# Interface Variants of an Antibody Fv Against a Translation Elongation Factor-Like Protein

## The target and its site

The target was a translation elongation factor-like protein, and the sequence shown may be one domain of it. Translation elongation factors assist the ribosome during protein synthesis. The binder was an antibody Fv, made up of a heavy-chain domain (VH) and a light-chain domain (VL). Residues were numbered sequentially along each chain, not by an antibody numbering scheme.

Target sequence: MANKKIGTITHFFDRISVGIIKLDGKLKVGDKVRIQGGTTNFEQEISEIQFEHESIPEGKKSQEVGVKVIERVREGDIVYIL

Starting design: VH: EVQLVESGGGLIQPGGSLRLSCAASGFTFSSHEMSWVRQAPGKGLEWVSVITVALKILYADSVKGRFTISRDNSKNTLYLQMSSLRAEDTAVYYCARENLRILLYWGQGTMVTVSS VL: DIQMTQSPFTLSASVGDRVTITCRASQSISKYLNWYQQKPGKAPKLLIYAASKLESGVPSRFSGSESGTDFTLTISSLQPEDFATYYCQQSYDSYPTFGQGTKVEIK

Structure prediction before any mutation:
Amino acid sequence: MANKKIGTITHFFDRISVGIIKLDGKLKVGDKVRIQGGTTNFEQEISEIQFEHESIPEGKKSQEVGVKVIERVREGDIVYIL
Amino acid sequence: EVQLVESGGGLIQPGGSLRLSCAASGFTFSSHEMSWVRQAPGKGLEWVSVITVALKILYADSVKGRFTISRDNSKNTLYLQMSSLRAEDTAVYYCARENLRILLYWGQGTMVTVSS
Amino acid sequence: DIQMTQSPFTLSASVGDRVTITCRASQSISKYLNWYQQKPGKAPKLLIYAASKLESGVPSRFSGSESGTDFTLTISSLQPEDFATYYCQQSYDSYPTFGQGTKVEIK
Repeated sequence: MANKKIGTITHFFDRISVGIIKLDGKLKVGDKVRIQGGTTNFEQEISEIQFEHESIPEGKKSQEVGVKVIERVREGDIVYIL
Repeated sequence: EVQLVESGGGLIQPGGSLRLSCAASGFTFSSHEMSWVRQAPGKGLEWVSVITVALKILYADSVKGRFTISRDNSKNTLYLQMSSLRAEDTAVYYCARENLRILLYWGQGTMVTVSS
Repeated sequence: DIQMTQSPFTLSASVGDRVTITCRASQSISKYLNWYQQKPGKAPKLLIYAASKLESGVPSRFSGSESGTDFTLTISSLQPEDFATYYCQQSYDSYPTFGQGTKVEIK
């Protein structure tokens, strides 16, 4: 299980189920990730990445991107590329 | 060019009902979050409701139980069904396209007046 | 809910002036603060998002900054078309709230 960390959750819009990820590496639509923290541990496929009002095919290091999440996430949770 | 055109405003008595419409063009309507925001005469802005692409719906507490937001993606139209109207609902009602609670594009508004 | 308090409520200025408008959040909202301009009889228009990012097509004389829970909109050299009411709005949580507005009037 040598999964690469590609980002950290910095915010969660709980009522619309969107998590904000500060990226440390590339994230593409279709990638599978694990989101993990003290109370968080789940995997999902990324179906859409939003940056600066638009859907983008790929997020890059240093961007903060919005993604739909299937479970609650918390600030500080780590995102691993699978 | 994004365009949002509201309609259906007018004068209504307290307790009455009114349906607002917002015709959208210049973008893929079904792919965007849509909101209603209102402004009472001479007052500030108040968010009213949002409907997401996944059809999640939120309401401001001031309208919950009385207003219903909906969308018809085949007609590129957003709706606000208002019932049990009160004098304090008097406002210009704006349709807005949003992203992550940022109100990017606004219509010109439709006036609702609730008065005896 | 998150209260947004703007100051001043009204501001008189001349063309060419540097104008500063302040918005304070009742709690931390990170950078999730947006600024809108509204001219009389018109819909609001987004100027700045994420506290300091200029929306496409907005003149560079507009800028935004933050310090803690205090947010500032600055117009570096006021133009005739800038006489309007300005609103801040938090987009931090799922229930957005606005400041009460700042009207910028001709002196």

The site combined strand residues (T10, H11, F13, V18, I20, E64 and K68) with loop residues (D14, R15, I16, Q50, E52 and H53). It therefore offered greasy and aromatic surface alongside both positive and negative charge. In the starting model, VH L100 lay against F13 and V18, VL K31 formed a salt bridge with E64, and VL Y92 covered H11.

All structures were modelled, and every change in binding was a computed prediction, not a measurement. Each variant was built on the running best, which at first was the starting design.

## VL framework position 49 and CDR-L3 position 95

Benchmarked against the running best, the VL Y49→D/Y95→N variant was predicted to rank equally for binding. Y49 had rested on target H53, and D49 hydrogen-bonded to it instead. Y95 had lain against target R15, whereas N95 held no steady contact. Elsewhere, VH K56 and N99 gained contacts with R15 and H53, while VH I102 and VL E55 lost theirs with H53. These gains and losses may have roughly offset each other. The starting design remained the running best.

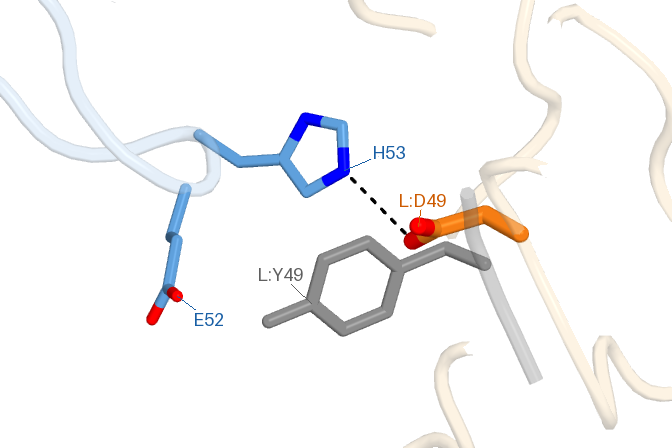
VL Y49→D near target E52 and H53, with the old side chain in gray, the new one in orange and the target's residues in blue. Here and below, any dashes link polar atoms that lie close in one sampled model; only those that persist from model to model count as bonds in the text.

The VL Y95→D variant, set against the running best, was predicted to be a stronger binder of the target. The tyrosine's contact with R15 was replaced by a salt bridge from D95. VH I102 lost its contact with H53, and VH K64 came near R15, an unfavorable pairing of like charges. The likely benefit was an acidic partner for the arginine. D95 was carried forward.

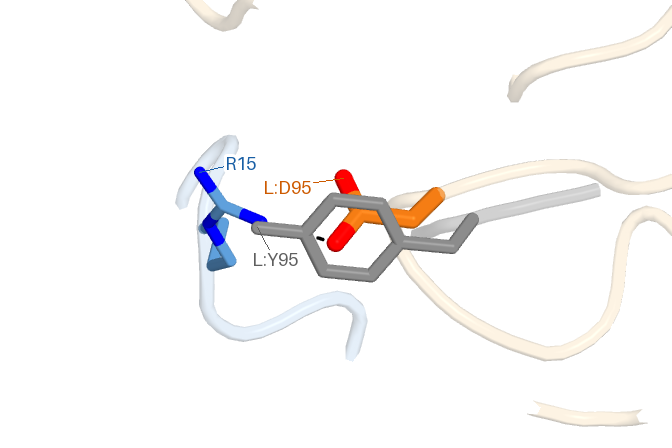
VL Y95→D beside target R15.

## CDR-H3 position 101, with CDR-L2 and CDR-L3

Result for VH R101→Y/VL E55→D. Predicted outcome: gain of affinity. R101 had touched only F13. Y101 reached F13, R15 and I16, and its side chain hydrogen-bonded to the backbone of D14 and R15. D55 gave up the hydrogen bond that E55 had made to H53. The whole pose also shifted: VH V50 and T52 settled against R15 and VH E33 against I16, while K64 moved away from R15. The broader contact of Y101 may have helped, but the two edits were not separated. Both were carried forward.

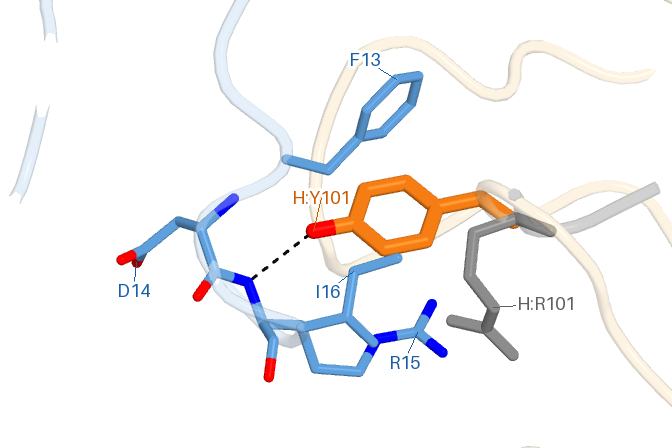
VH R101→Y at target F13, D14, R15 and I16.

Benchmarked against the running best, the VH Y101→K/VL Y92→K variant was predicted to rank far lower for binding. K101 still touched F13 and R15 but lost I16 and the hydrogen bonds to the loop backbone. K92 stayed against H11 without the backbone hydrogen bond that Y92 had made there. Replacing two aromatic rings with positive charges, one of them beside R15, probably suited the site poorly. The share of each edit could not be told, and neither was kept.

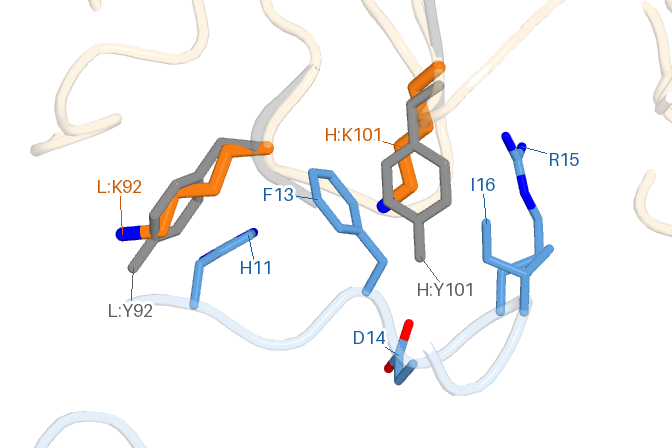
VH Y101→K and VL Y92→K around target H11, F13, D14, R15 and I16.

## CDR-L3 positions 91, 92 and 96

The VL S91→E variant, set against the running best, was predicted to be a far weaker binder of the target. S91 had made only slight contact with F13, while E91 formed a salt bridge with R15. VH E33 and K56 also gained salt bridges, with K68 and D14 respectively. Against this, VH T52 left R15, and VH N99 lost its hydrogen bonds to Q50 and H53. The larger, charged side chain may have disturbed its surroundings, though the contacts alone did not account for so large a drop. S91 was retained.

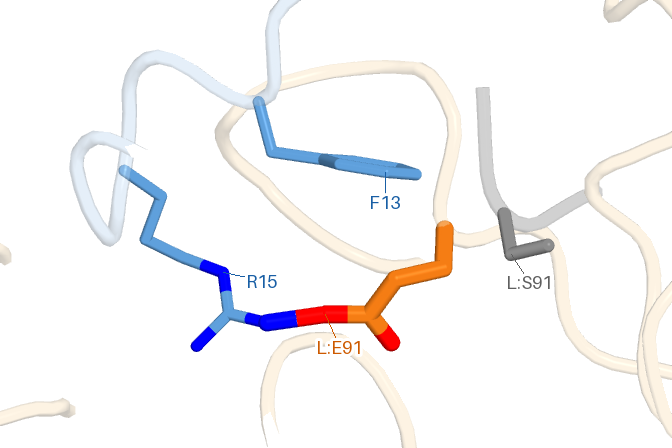
VL S91→E near target F13 and R15.

Result for VL Y92→S. Predicted outcome: large loss of affinity. Y92 had covered H11 with its ring and hydrogen-bonded to it through its backbone. S92 kept only faint contact with H11 and F13. Serine was probably too small to replace the aromatic surface. Y92 was retained.

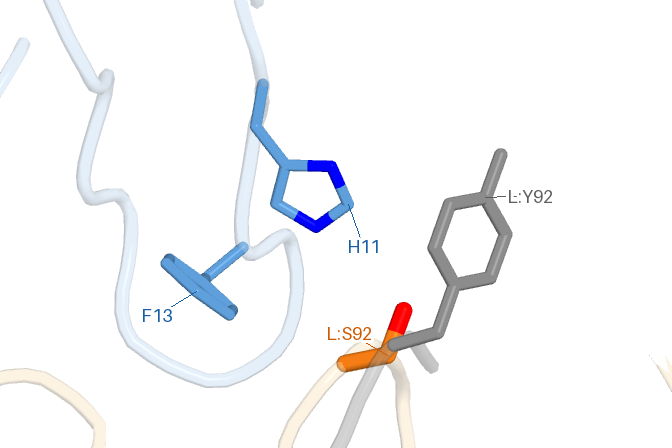
VL Y92→S at target H11 and F13.

Benchmarked against the running best, the VL P96→E variant was predicted to rank higher for binding. P96 had only grazed R15, whereas E96 formed a salt bridge with it. VH E33 also paired with R15 in this model. In exchange, Y101 lost its contact with I16, and the backbone hydrogen bond from VL S94 to R15 disappeared. Added negative charge around the arginine plausibly outweighed those losses. E96 was carried forward.

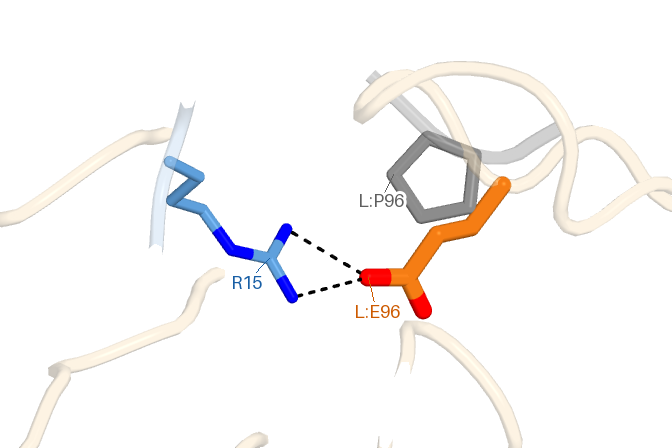
VL P96→E beside target R15.

## CDR-H3 and CDR-H1

The VH L104→Y variant, set against the running best, was predicted to be a weaker binder of the target. Both the leucine and the tyrosine rested on H53, and no other contact changed. The contacts therefore did not explain the result. L104 was retained.

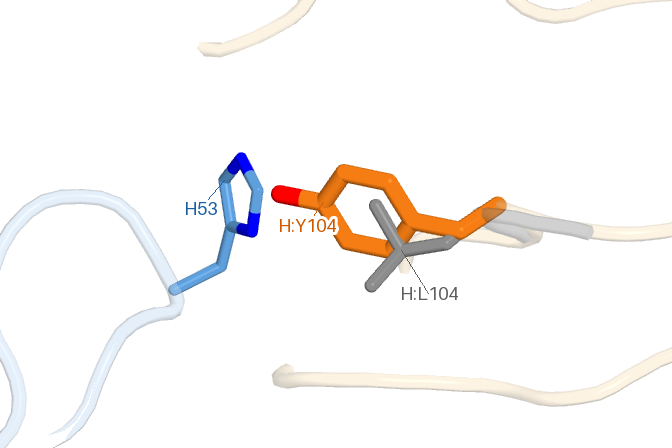
VH L104→Y against target H53.

Result for VH E98→D. Predicted outcome: large loss of affinity. The salt bridge with R15 persisted, and VL Y49 even gained contact with E52. Aspartate is shorter than glutamate and may have served less well here, but the listed contacts did not show why. E98 was retained.

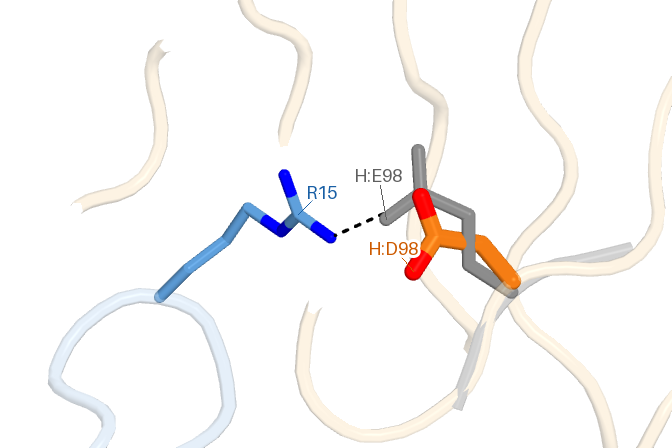
VH E98→D facing target R15.

Benchmarked against the running best, the VH E33→K variant was predicted to rank far lower for binding. E33 had formed a salt bridge with R15 and rested on I16. With K33, the modelling gave no reliable placement of the binder, so there were no new contacts to interpret. A positive charge in place of a negative one opposite R15 would be expected to repel. E33 was retained.

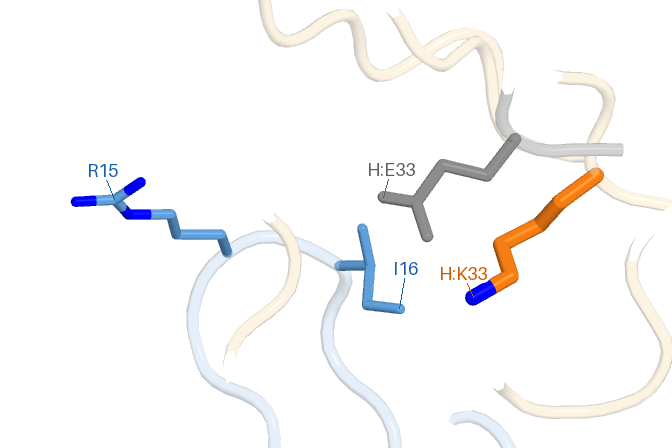
VH E33→K at target R15 and I16.

The VH E98→I/Y101→V variant, set against the running best, was predicted to be a far weaker binder of the target. E98 had paired with R15, which I98 only brushed. Y101 had touched F13 and R15 and hydrogen-bonded to D14 and the loop backbone, while V101 kept F13 alone. N99 also lost its hydrogen bonds to Q50 and H53. New contacts from VH K56 to D14, VL Y49 to E52 and VL D55 to H53 did not compensate. The loss of both charge and polar groups probably hurt, but the edits could not be judged separately. Neither was kept.

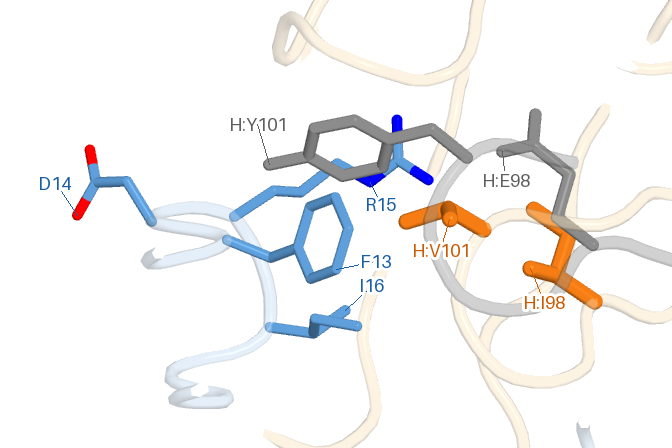
VH E98→I and Y101→V around target F13, D14, R15 and I16.

Result for VH N99→T. Predicted outcome: loss of affinity. N99 had hydrogen-bonded to both Q50 and H53, whereas T99 merely lay against H53. The missing hydrogen bonds were the likely cause. N99 was retained.

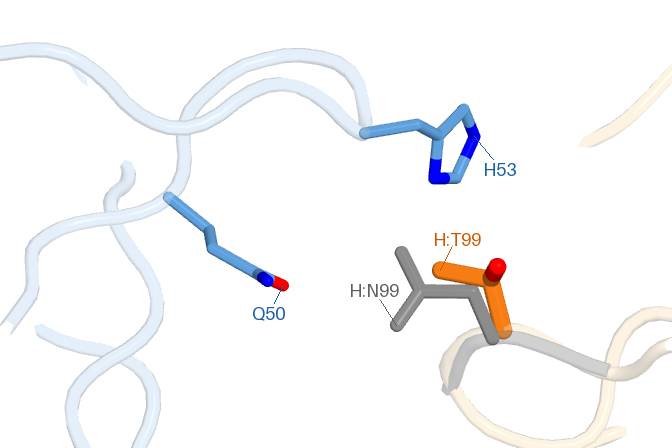
VH N99→T near target Q50 and H53.

## CDR-H2 position 54 and CDR-L2 position 55

Benchmarked against the running best, the VH A54→E/VL D55→E variant was predicted to rank higher for binding. A54 and D55 had both lacked steady contacts. E54 formed a salt bridge with K68, and E55, the residue originally found at that position, again hydrogen-bonded to H53. Y101 regained I16 but lost its hydrogen bond to the D14 side chain. N99 lost its hydrogen bond to H53, and VL K53 lost its salt bridge with E52. Pairing an acid with K68 was a plausible source of the gain, although the edits were not tested apart. Both were carried forward.

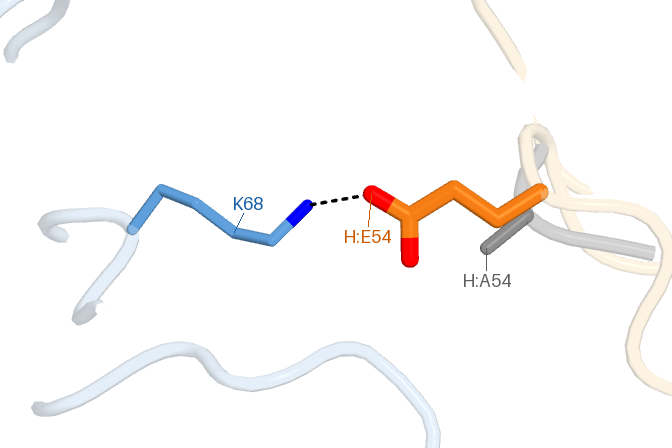
VH A54→E beside target K68.

## VL position 92 and VH position 101

The VL Y92→F variant, set against the running best, was predicted to be an equivalent binder of the target. F92 kept both the contact with H11 and the backbone hydrogen bond to it. The tyrosine's hydroxyl therefore seemed to add little. Y92 was retained.

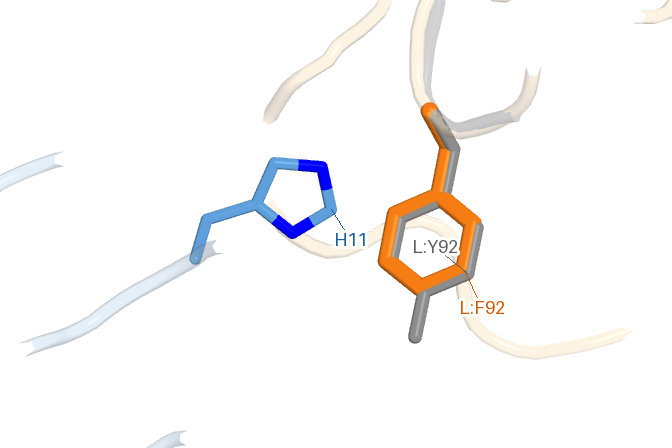
VL Y92→F against target H11.

Result for VH Y101→T. Predicted outcome: large loss of affinity. Y101 had spanned F13, R15 and I16 and hydrogen-bonded to the backbone of D14 and R15, whereas T101 touched only F13. VH L100 also lost F13, though K56 gained contact with R15. Threonine was probably too small to cover the same surface. Y101 was retained.

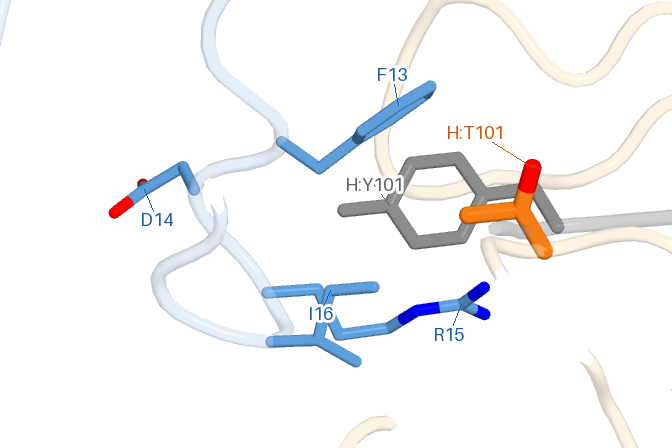
VH Y101→T at target F13, D14, R15 and I16.

## The final complex

The overall best was the variant that introduced VH E54 and restored VL E55. It differed from the starting design by VH A54→E and R101→Y and by VL Y95→D and P96→E, and it was predicted to bind far more strongly.

Final design: VH: EVQLVESGGGLIQPGGSLRLSCAASGFTFSSHEMSWVRQAPGKGLEWVSVITVELKILYADSVKGRFTISRDNSKNTLYLQMSSLRAEDTAVYYCARENLYILLYWGQGTMVTVSS VL: DIQMTQSPFTLSASVGDRVTITCRASQSISKYLNWYQQKPGKAPKLLIYAASKLESGVPSRFSGSESGTDFTLTISSLQPEDFATYYCQQSYDSDETFGQGTKVEIK

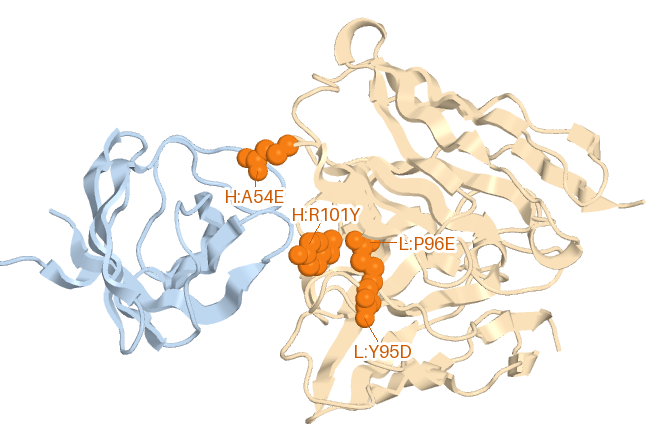
The whole final complex, with the target in pale blue, the binder in pale orange and the side chains that differ from the start as orange spheres.

## What this target wants from a binder

The predictions favored negative charge around target R15, supplied in the final model by VH E33 and E98 and VL E96. Placement mattered, however: an acid at VL 91 also reached R15 yet fared far worse, and aspartate did not substitute for glutamate at VH 98. VL Y95→D helped when introduced, although D95 held no listed contact in the final model.

VH 101 favored tyrosine, which combined a broad aromatic face with hydrogen bonds to the D14–R15 backbone. Threonine alone fared far worse, as did lysine and valine in paired edits. VL 92 called for an aromatic ring over H11, with tyrosine and phenylalanine interchangeable and serine a poor replacement.

VH 99 favored asparagine, which hydrogen-bonded to Q50, and VH 104 favored leucine against H53, for reasons the contacts left open. Glutamate at VH 54 probably helped by pairing with K68, but it arrived together with VL E55, so that lesson remains tentative.

The predictions advised against lysine at VH 33, opposite R15, and against trading the key aromatic residues for small ones. They also cautioned against counting a new salt bridge as a gain without checking which neighboring contacts it displaced.